Q: What surface does the binder cover? The target is a DUF6966 domain-containing protein from Nocardioidaceae, possibly just one domain of it, and the binder is an antibody Fv.

Target sequence: MQEREADERYDRLMVDLKSTCKLLMRYGERHWSDWMDSVRREIEAHDAHGLTRLLQAYGGMGSFNDVYLHPPDAQGGRATESRDNDLLEELRSQIWADATALLKALDRDA

Starting Fv: VH: QVQLVQSGAEVKKPGASVKVSCKASGYTFKFPYFHWVRQAPGQGLEWMGEIKLENGDTNYNEKFNTRVTMTRDTSTSTVYMELSSLRSEDTAVYYCVLLRILNYVFVMAYWGQGTTVTVSS VL: DIQLTQSPSFLSASVGDRVTITCSASTSSDDVEWYQQKPGKAPKLLIYTVDTLASGVPSRFSGSGSGTEFTLTISSLQPEDFATYYCHQEGGDTHTFGQGTKLEIK

Structure prediction before any mutation:
């Protein structure tokens, strides 16, 4: 992986993690929002353990992959709920791709 | 580069129907959502509804719910808006809009050139 | 139903002026957008999520607000800024635009 590509992936990963935290809090998903913010801070501090921990969230029953956003009140519209869950899926997919690529690059260079 | 190209201008009589098309190209995101927004002469913007390209799910402004039908053709990345029982107050420019994800929201980022529909006797 | 009321509906100003347009919503939101529309053209996104500038938008544009009250500010008006401005809010499954603010040369 070239240095420019790694920088682009890192920058995008940091933005996407922050966006994920905001989207999760918008729906009252405090557990996962706090969890994602915790790994974001580890990655910001250049701790490669943060990348490993982030990718572990994608496995198993009840994992980050199982999260579905429900409006906390009955005021949420069905179309809005559908779009925000599509948004969450887009964020999850991009985060996985960037984190996986960054971790692979560190393993090659370590 | 994202582009939205709409069908050409239409002149209709009251009671007729109109169907406007919008072909999208150059996008790469998984979940394209299209909106239709109209603007009567000298007036503001009025949201008509949305359609999800992938599965055809729609959500209409209640004002138009009995008269509007939105459809799509996924093989050509084209969405359609049909408005029936036309009235003179339906004279407007009709825009298709492709949503973009920015941070944690969808926004109306890409707009077609507009299609003028004139309803007159 | 969400109602958005813009103020003023019409504004006459000179190049270099500081301009403020307000948007008052019937329902609280953290996802307010601002659009610029020039005659004969489709609207263009300026600001999303209340205060974030869209790509390529000059820094003289800024957004602020919370709850039900939001503002668009142009710090030093330029000739290309004479246009109609719309706020937009989503609530439930509906999308609502303000009535627009037409900004003209004095």
């Amino acid at each position: 992986m070239q240095e420019r590509e790694a920088d682009e992936r890192y920058d995008r990963l940091m933005v996407d993690l922050k966006s994920t935290c905001k989207l999760l809090m918008r729906y009252g998903e405090r557990h996962w929002s706090d969890w994602m913010d915790s790994v974001r801070r580890e990655i910001e501090a250049h701790d490669a353990h943060g990348l490993t921990r982030l990718l572990q969230a994608y496995g198993g029953m009840g994992s980050f992959n199982d999260v579905y956003l429900h409006p906390p009140d009955a005021q949420g519209g069905r179309a809005t709920e559908s779009r925000d869950n599509d948004l969450l899926e887009e964020l999850r997919s991009q985060i996985w791709a960037d984190a996986t690529a960054l971790l692979k690059a560190l393993d090659r260079d370590a | 580069q994202v582009q939205l190209v709409q069908s050409g201008a239409e002149v209709k009589k009251p009671g007729a129907s109109v169907k406007v098309s919008c072909k999208a190209s150059g996008y790469t995101f998984k979940f394209p959502y299209f909106h239709w927004v109209r603007q009567a002469p000298g007036q503001g913007l009025e949201w008509m509804g949305e359609i999800k390209l992938e599965n055809g799910d729609t959500n209409y402004n209640e004002k138009f719910n009995t008269r509007v039908t939105m459809t799509r053709d996924t093989s050509t990345s084209t969405v359609y808006m049909e408005l029936s029982s036309l009235r003179s107050e339906d004279t407007a420019v009709y825009y298709c809009v492709l949503l973009r994800i920015l941070n944690y929201v969808f926004v109306m980022a890409y707009w077609g050139q507009g299609t003028t529909v004139t309803v007159s006797s | 139903d969400i109602q958005l009321t813009q103020s003023p509906s019409f504004l006459s100003a000179s190049v270099g002026d500081r301009v403020t347009i307000t948007c008052s919503a019937s329902t609280s939101s953290d996802d307010v957008e601002w659009y610029q529309q020039k005659p004969g053209k489709a609207p263009k996104l300026l600001i999303y999520t209340v205060d974030t500038l869209a790509s390529g938008v000059p820094s003289r544009f800024s957004g602020s607000g919370s709850g039900t009250e939001f503002t668009l500010t142009i710090s030093s008006l330029q000739p290309e800024d004479f246009a109609t401005y719309y706020c937009h809010q989503e609530g439930g499954d509906t999308h609502t635009f303000g009535q627009g603010t037409k900004l003209e040369i004095k």

A: It covers a mostly helical surface, with S19, K22 and R26 on one side and the stretch from the loop residue G77 to S93 on the other. H: and L: mark the antibody's heavy and light chains, each numbered sequentially, and target residues have no prefix. All structures and outcomes here reflect a model's predictions, not laboratory measurements.

Q: Each variant is compared with the reference, the best design so far, beginning with the starting Fv. What does H:Y104E + L:D31E do?

A: It is predicted to be neutral. Glutamate at H:104, in CDR-H3, lies against S19 and K22 as tyrosine does, and a hydrogen bond involving the backbone forms with R26. L:E31 loses the aspartate's faint contact with R26. An acid suits this basic patch in principle, but the pair brings no net gain.

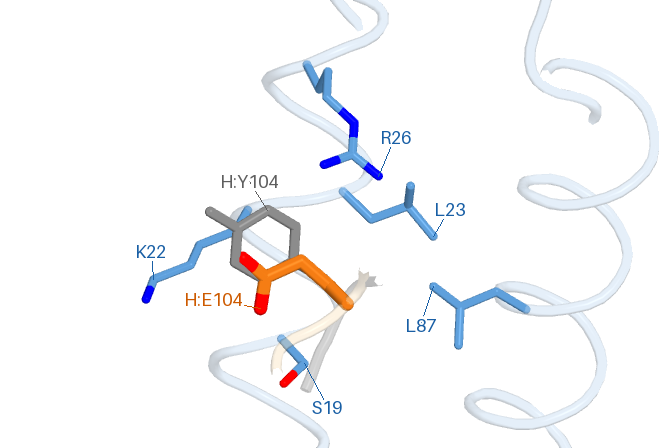
H:Y104E near S19, K22 and R26, with the old side chain in gray, the new one in orange and target residues in blue. These views use one predicted model apiece and draw its polar contacts as dashes; a bond that most other predictions lack is treated as absent in the text.

Q: How about H:N59F + L:D31S?

A: This variant ranks about level with the reference. Phenylalanine in CDR-H2 rests against A79, as asparagine does, and H:E50 gains close contact with R83. L:S31 has no consistent partner, which again suggests that the light touch of L:D31 on R26 matters little.

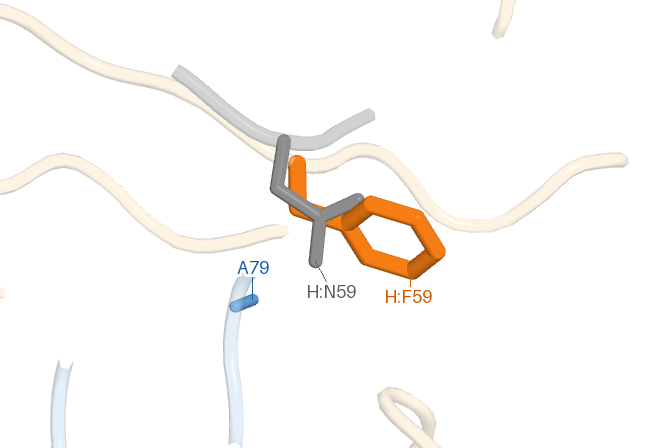
H:N59F beside target A79.

Q: And H:I101H + H:V105E, both in CDR-H3?

A: The modelled interface is essentially unchanged. Histidine keeps isoleucine's contacts with L87 and E90. Valine at H:105 only grazes R26 and L87, and glutamate grazes L87 alone, forming no salt bridge with the arginine.

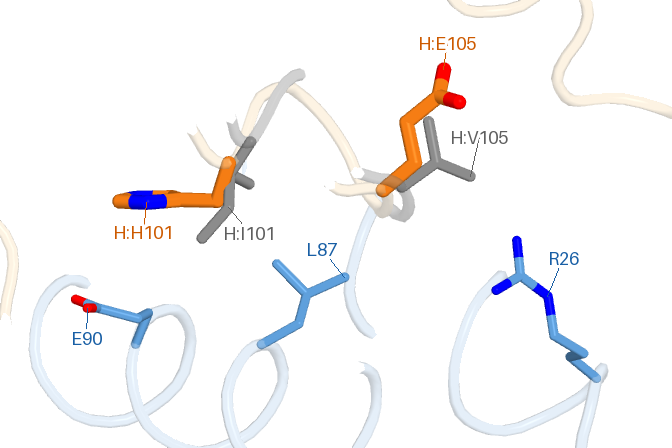
H:I101H + H:V105E with R26, L87 and E90.

Q: What happens with L:D93N?

A: It is predicted to weaken binding. This CDR-L3 aspartate sits against G77 and A79 and hydrogen-bonds to the backbone of R78, A79 and T80, as well as the T80 side chain. Asparagine stays in place but keeps only the bond to A79. Backbone NH groups at the start of a helix favor a negatively charged acceptor, which probably explains why a neutral amide of similar size falls short.

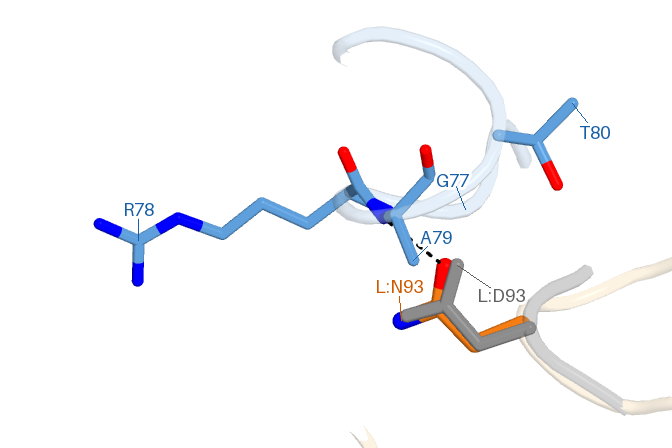
L:D93N beside G77, R78, A79 and T80.

Q: What about H:F106I + L:D93A?

A: It ranks far worse, and the model cannot place the antibody reliably, so the new contacts are unknown. Alanine cannot make the aspartate's side-chain hydrogen bonds, and isoleucine lacks the ring that H:F106 lays against R83 and L87. Either loss, or both, could be responsible.

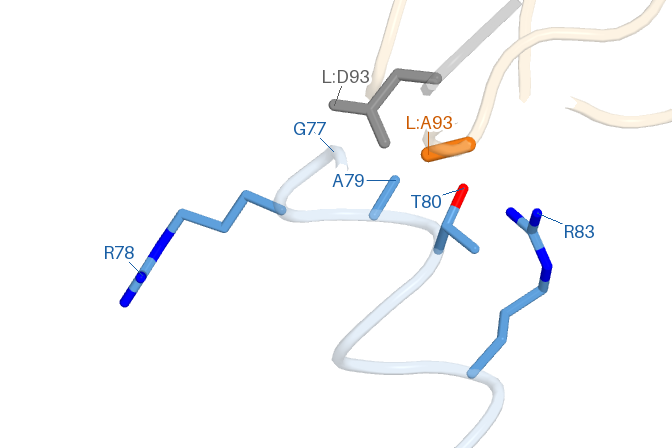
L:D93A laid onto the reference pose, with G77 to T80 and R83.

Q: How does H:Y33D + L:D93T fare?

A: It is predicted to be strongly deleterious, again with no trustworthy binding arrangement. In the reference, H:Y33 of CDR-H1 lies against R83 and D86 and hydrogen-bonds to D86. Aspartate would remove that ring and put like charges close together, while threonine takes the charge from L:93. Their shares of the damage cannot be separated.

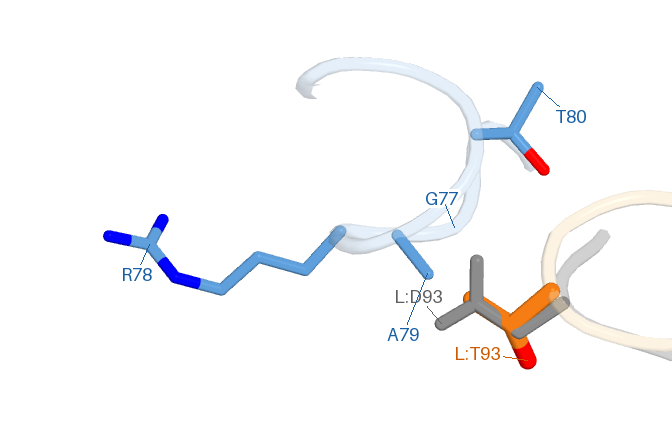
L:D93T laid onto the reference pose, with G77 to T80.

Q: What does H:F31Y do?

A: Predicted binding stays about the same. Phenylalanine in CDR-H1 contacts D86 and E89, whereas tyrosine contacts D86 and E90. The added hydroxyl finds no hydrogen bond to the target, and either ring seems adequate.

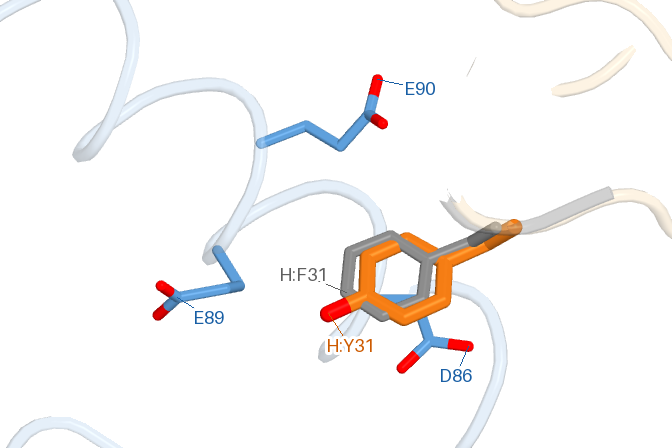
H:F31Y against D86, E89 and E90.

Q: And the same replacement in CDR-H3, H:F106Y?

A: It is predicted to strengthen binding, and becomes the reference. Tyrosine lies against R83 and L87 just as phenylalanine does, so the contacts do not explain the gain. A ring with a polar tip may suit this mixed charged and nonpolar surface, but no new hydrogen bond to the target appears.

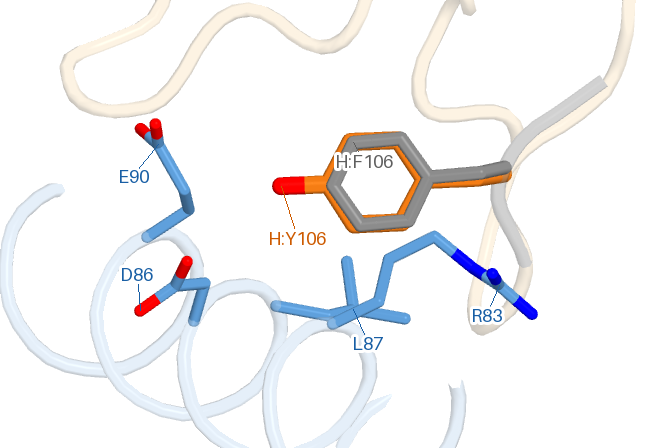
H:F106Y with R83, D86, L87 and E90.

Q: What comes of H:N103G + L:H95F?

A: The modelled interface improves, and both replacements are carried forward. Histidine at L:95, in CDR-L3, only brushes R83, while phenylalanine settles against it, and H:E50 also gains close contact with that arginine. H:103 stays peripheral, with glycine skimming L91 as well as S19. A snugger enclosure of R83 is a plausible cause, though glycine's flexibility could also contribute.

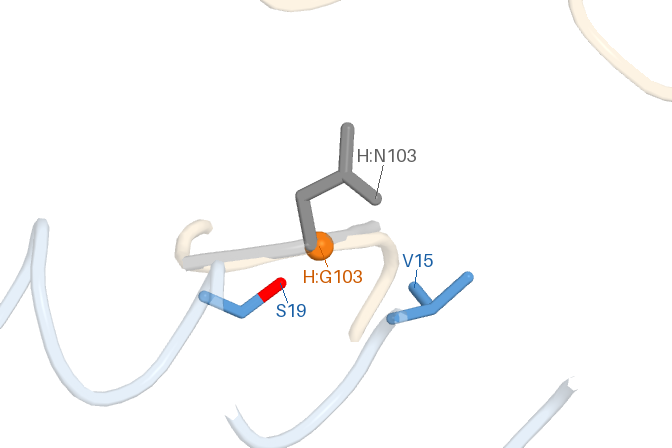
H:N103G near V15 and S19.

Q: How does H:Y33H + H:I101M compare with that reference?

A: It is predicted to be neutral and is not kept. Histidine preserves the contacts with R83 and D86, including the hydrogen bond to D86, but lacks the bond that tyrosine makes to S82 in this reference. Methionine adds L91 to isoleucine's partners, L87 and E90. Elsewhere, H:E50 fits less closely against R83 and L:E90 loses its hydrogen bond to T80, so gains and losses may offset each other.

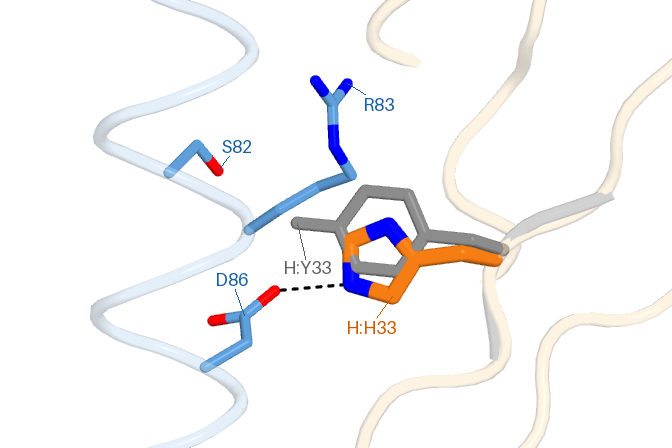
H:Y33H beside S82, R83 and D86.

Q: What about H:Y104E + L:D93Y?

A: This variant ranks worse. H:E104 contacts S19, K22 and L23, and a backbone hydrogen bond replaces tyrosine's packing with R26. L:Y93 covers G77 to A79 but, of the aspartate's hydrogen bonds, retains only the one to the R78 backbone. L:G92 gains a backbone bond to T80, while the contact of H:N59 with A79 and a salt bridge from L:D30 to R26 disappear. Since H:Y104E is tolerated in an earlier pair, L:D93Y is the likelier cause.

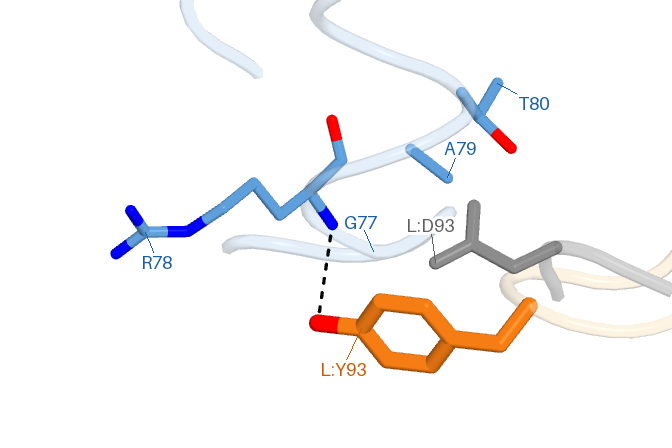
L:D93Y beside G77, R78, A79 and T80.

Q: And H:F29R + L:D93H?

A: The modelled interface deteriorates. Arginine in CDR-H1 makes firmer contact with target E90 than phenylalanine does, though without a salt bridge. Histidine merely skims G76 to A79, giving up the aspartate's hydrogen bonds. L:G92 again bonds to T80, but that does not appear to make up for them.

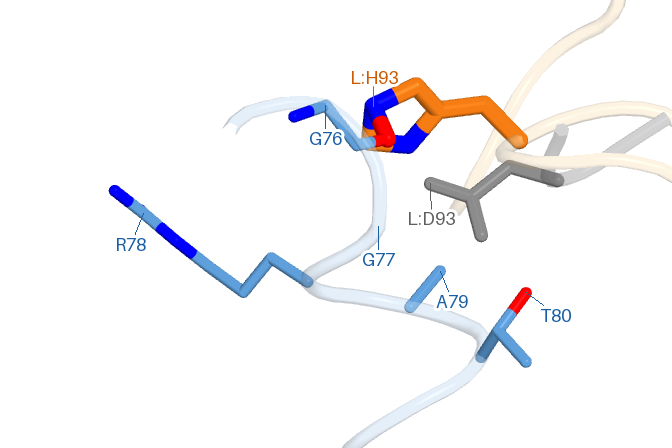
L:D93H near the stretch from G76 to T80.

Q: What is the effect of H:V105W?

A: It is predicted to weaken binding greatly. Valine lightly touches R26 and L87, whereas tryptophan presses against R26. Neighboring H:Y104 loses its own contact with R26, and L:E90 loses its bond to T80. The large ring seems to gain its contact by disturbing the surrounding fit.

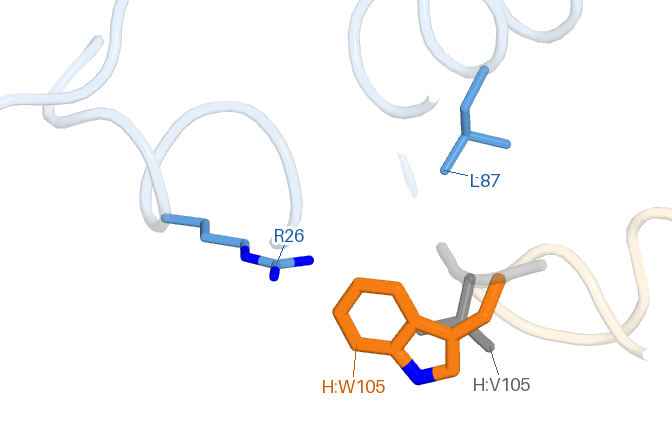
H:V105W with R26 and L87.

Q: And H:V105L?

A: It ranks about the same as the reference, which keeps valine. Leucine makes the same glancing contacts with R26 and L87, and the salt bridge to R26 passes from L:D30 to L:D31. With valine, leucine and glutamate all tolerated, tryptophan's bulk looks like the problem at this position.

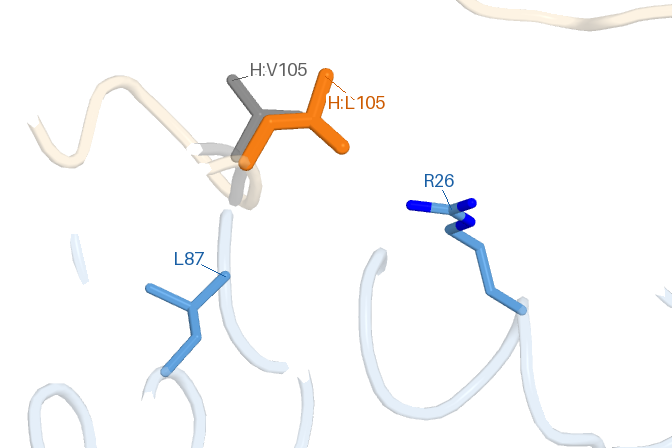
H:V105L with R26 and L87.

Q: What does H:N59G + L:F95Q do?

A: The pair is predicted to be deleterious. Glycine gives up asparagine's contact with A79, glutamine only grazes R83 where phenylalanine fits closely, and H:E50 loses its packing against R83. This is consistent with a useful ring at L:95, although the missing side chain at H:59 may matter too.

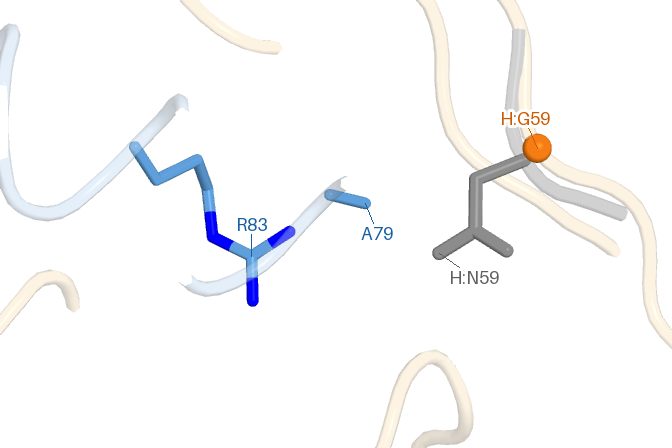
H:N59G near A79 and R83.

Q: How about H:A109G + L:E90L?

A: It is predicted to be beneficial, and becomes the reference. Neither alanine nor glycine at H:109 has a lasting target contact. Leucine in CDR-L3 surrenders glutamate's salt bridge with R83 and hydrogen bond to T80, touching both only lightly, while L:G92 gains a backbone bond to T80. These contacts do not readily explain the gain. Burying a second acid beside R83, which already pairs with H:E50, may be costly, or glycine may let CDR-H3 settle differently.

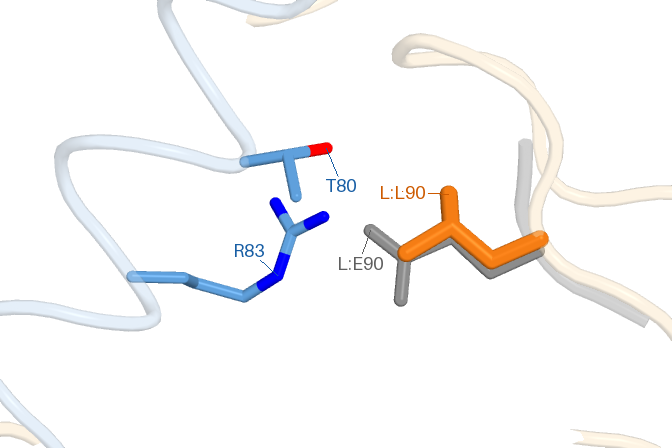
L:E90L beside T80 and R83.

Q: What happens with H:F29W + H:G103D?

A: Predicted binding changes little, so the reference stands. Tryptophan just brushes target E90, like phenylalanine. Aspartate adds a slight touch on V15 to glycine's on S19 and L91. Both positions remain at the margin of the interface.

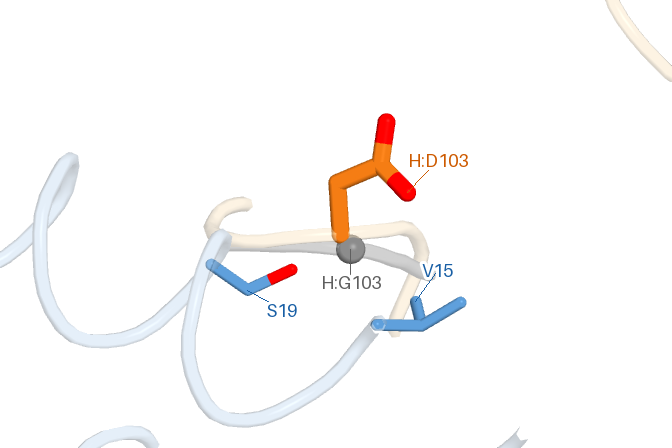
H:G103D near V15 and S19.

Q: Which design comes out best overall?

A: The one carrying H:N103G + H:F106Y + H:A109G + L:E90L + L:H95F. It ranks far better than the starting Fv, and its interface is predicted with confidence.

Its sequence is: VH: QVQLVQSGAEVKKPGASVKVSCKASGYTFKFPYFHWVRQAPGQGLEWMGEIKLENGDTNYNEKFNTRVTMTRDTSTSTVYMELSSLRSEDTAVYYCVLLRILGYVYVMGYWGQGTTVTVSS VL: DIQLTQSPSFLSASVGDRVTITCSASTSSDDVEWYQQKPGKAPKLLIYTVDTLASGVPSRFSGSGSGTEFTLTISSLQPEDFATYYCHQLGGDTFTFGQGTKLEIK

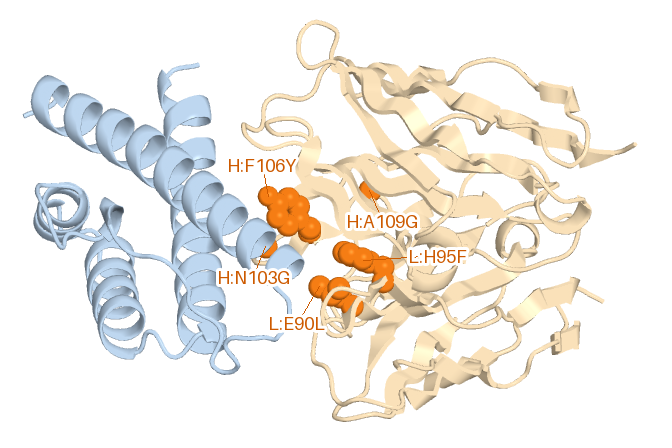
The whole final complex, with the target in pale blue, the binder in pale orange and side chains that differ from the start as orange spheres.

Q: What does this target want from a binder?

A: The predictions most clearly favor aspartate at L:93, accepting hydrogen bonds from R78 to T80. Every variant that replaces it ranks worse, even with asparagine alone. Around R83 they favor aromatic rings, namely H:Y106, L:F95 and tyrosine or histidine at H:33, with H:E50 supplying the salt bridge. The second acid, L:E90, appears dispensable, at least alongside H:A109G.

Along the acidic part of the helix, H:K52 pairs with D86, and H:K30 pairs with E89 and hydrogen-bonds to S93, though no variant tests either lysine. Phenylalanine or tyrosine serves at H:31. There is more latitude at H:101 against L87 and E90, where isoleucine, methionine and histidine all fit, and at H:104, where tyrosine or glutamate covers S19 and K22.

The predictions argue against tryptophan at H:105 and, less certainly because the replacements come in pairs, against aspartate at H:33, losing the ring at H:106 or L:95, and removing the H:59 side chain from A79. Above all, they favor keeping the aspartate's hydrogen bonds and the enclosure of R83 over adding bulk at the edges.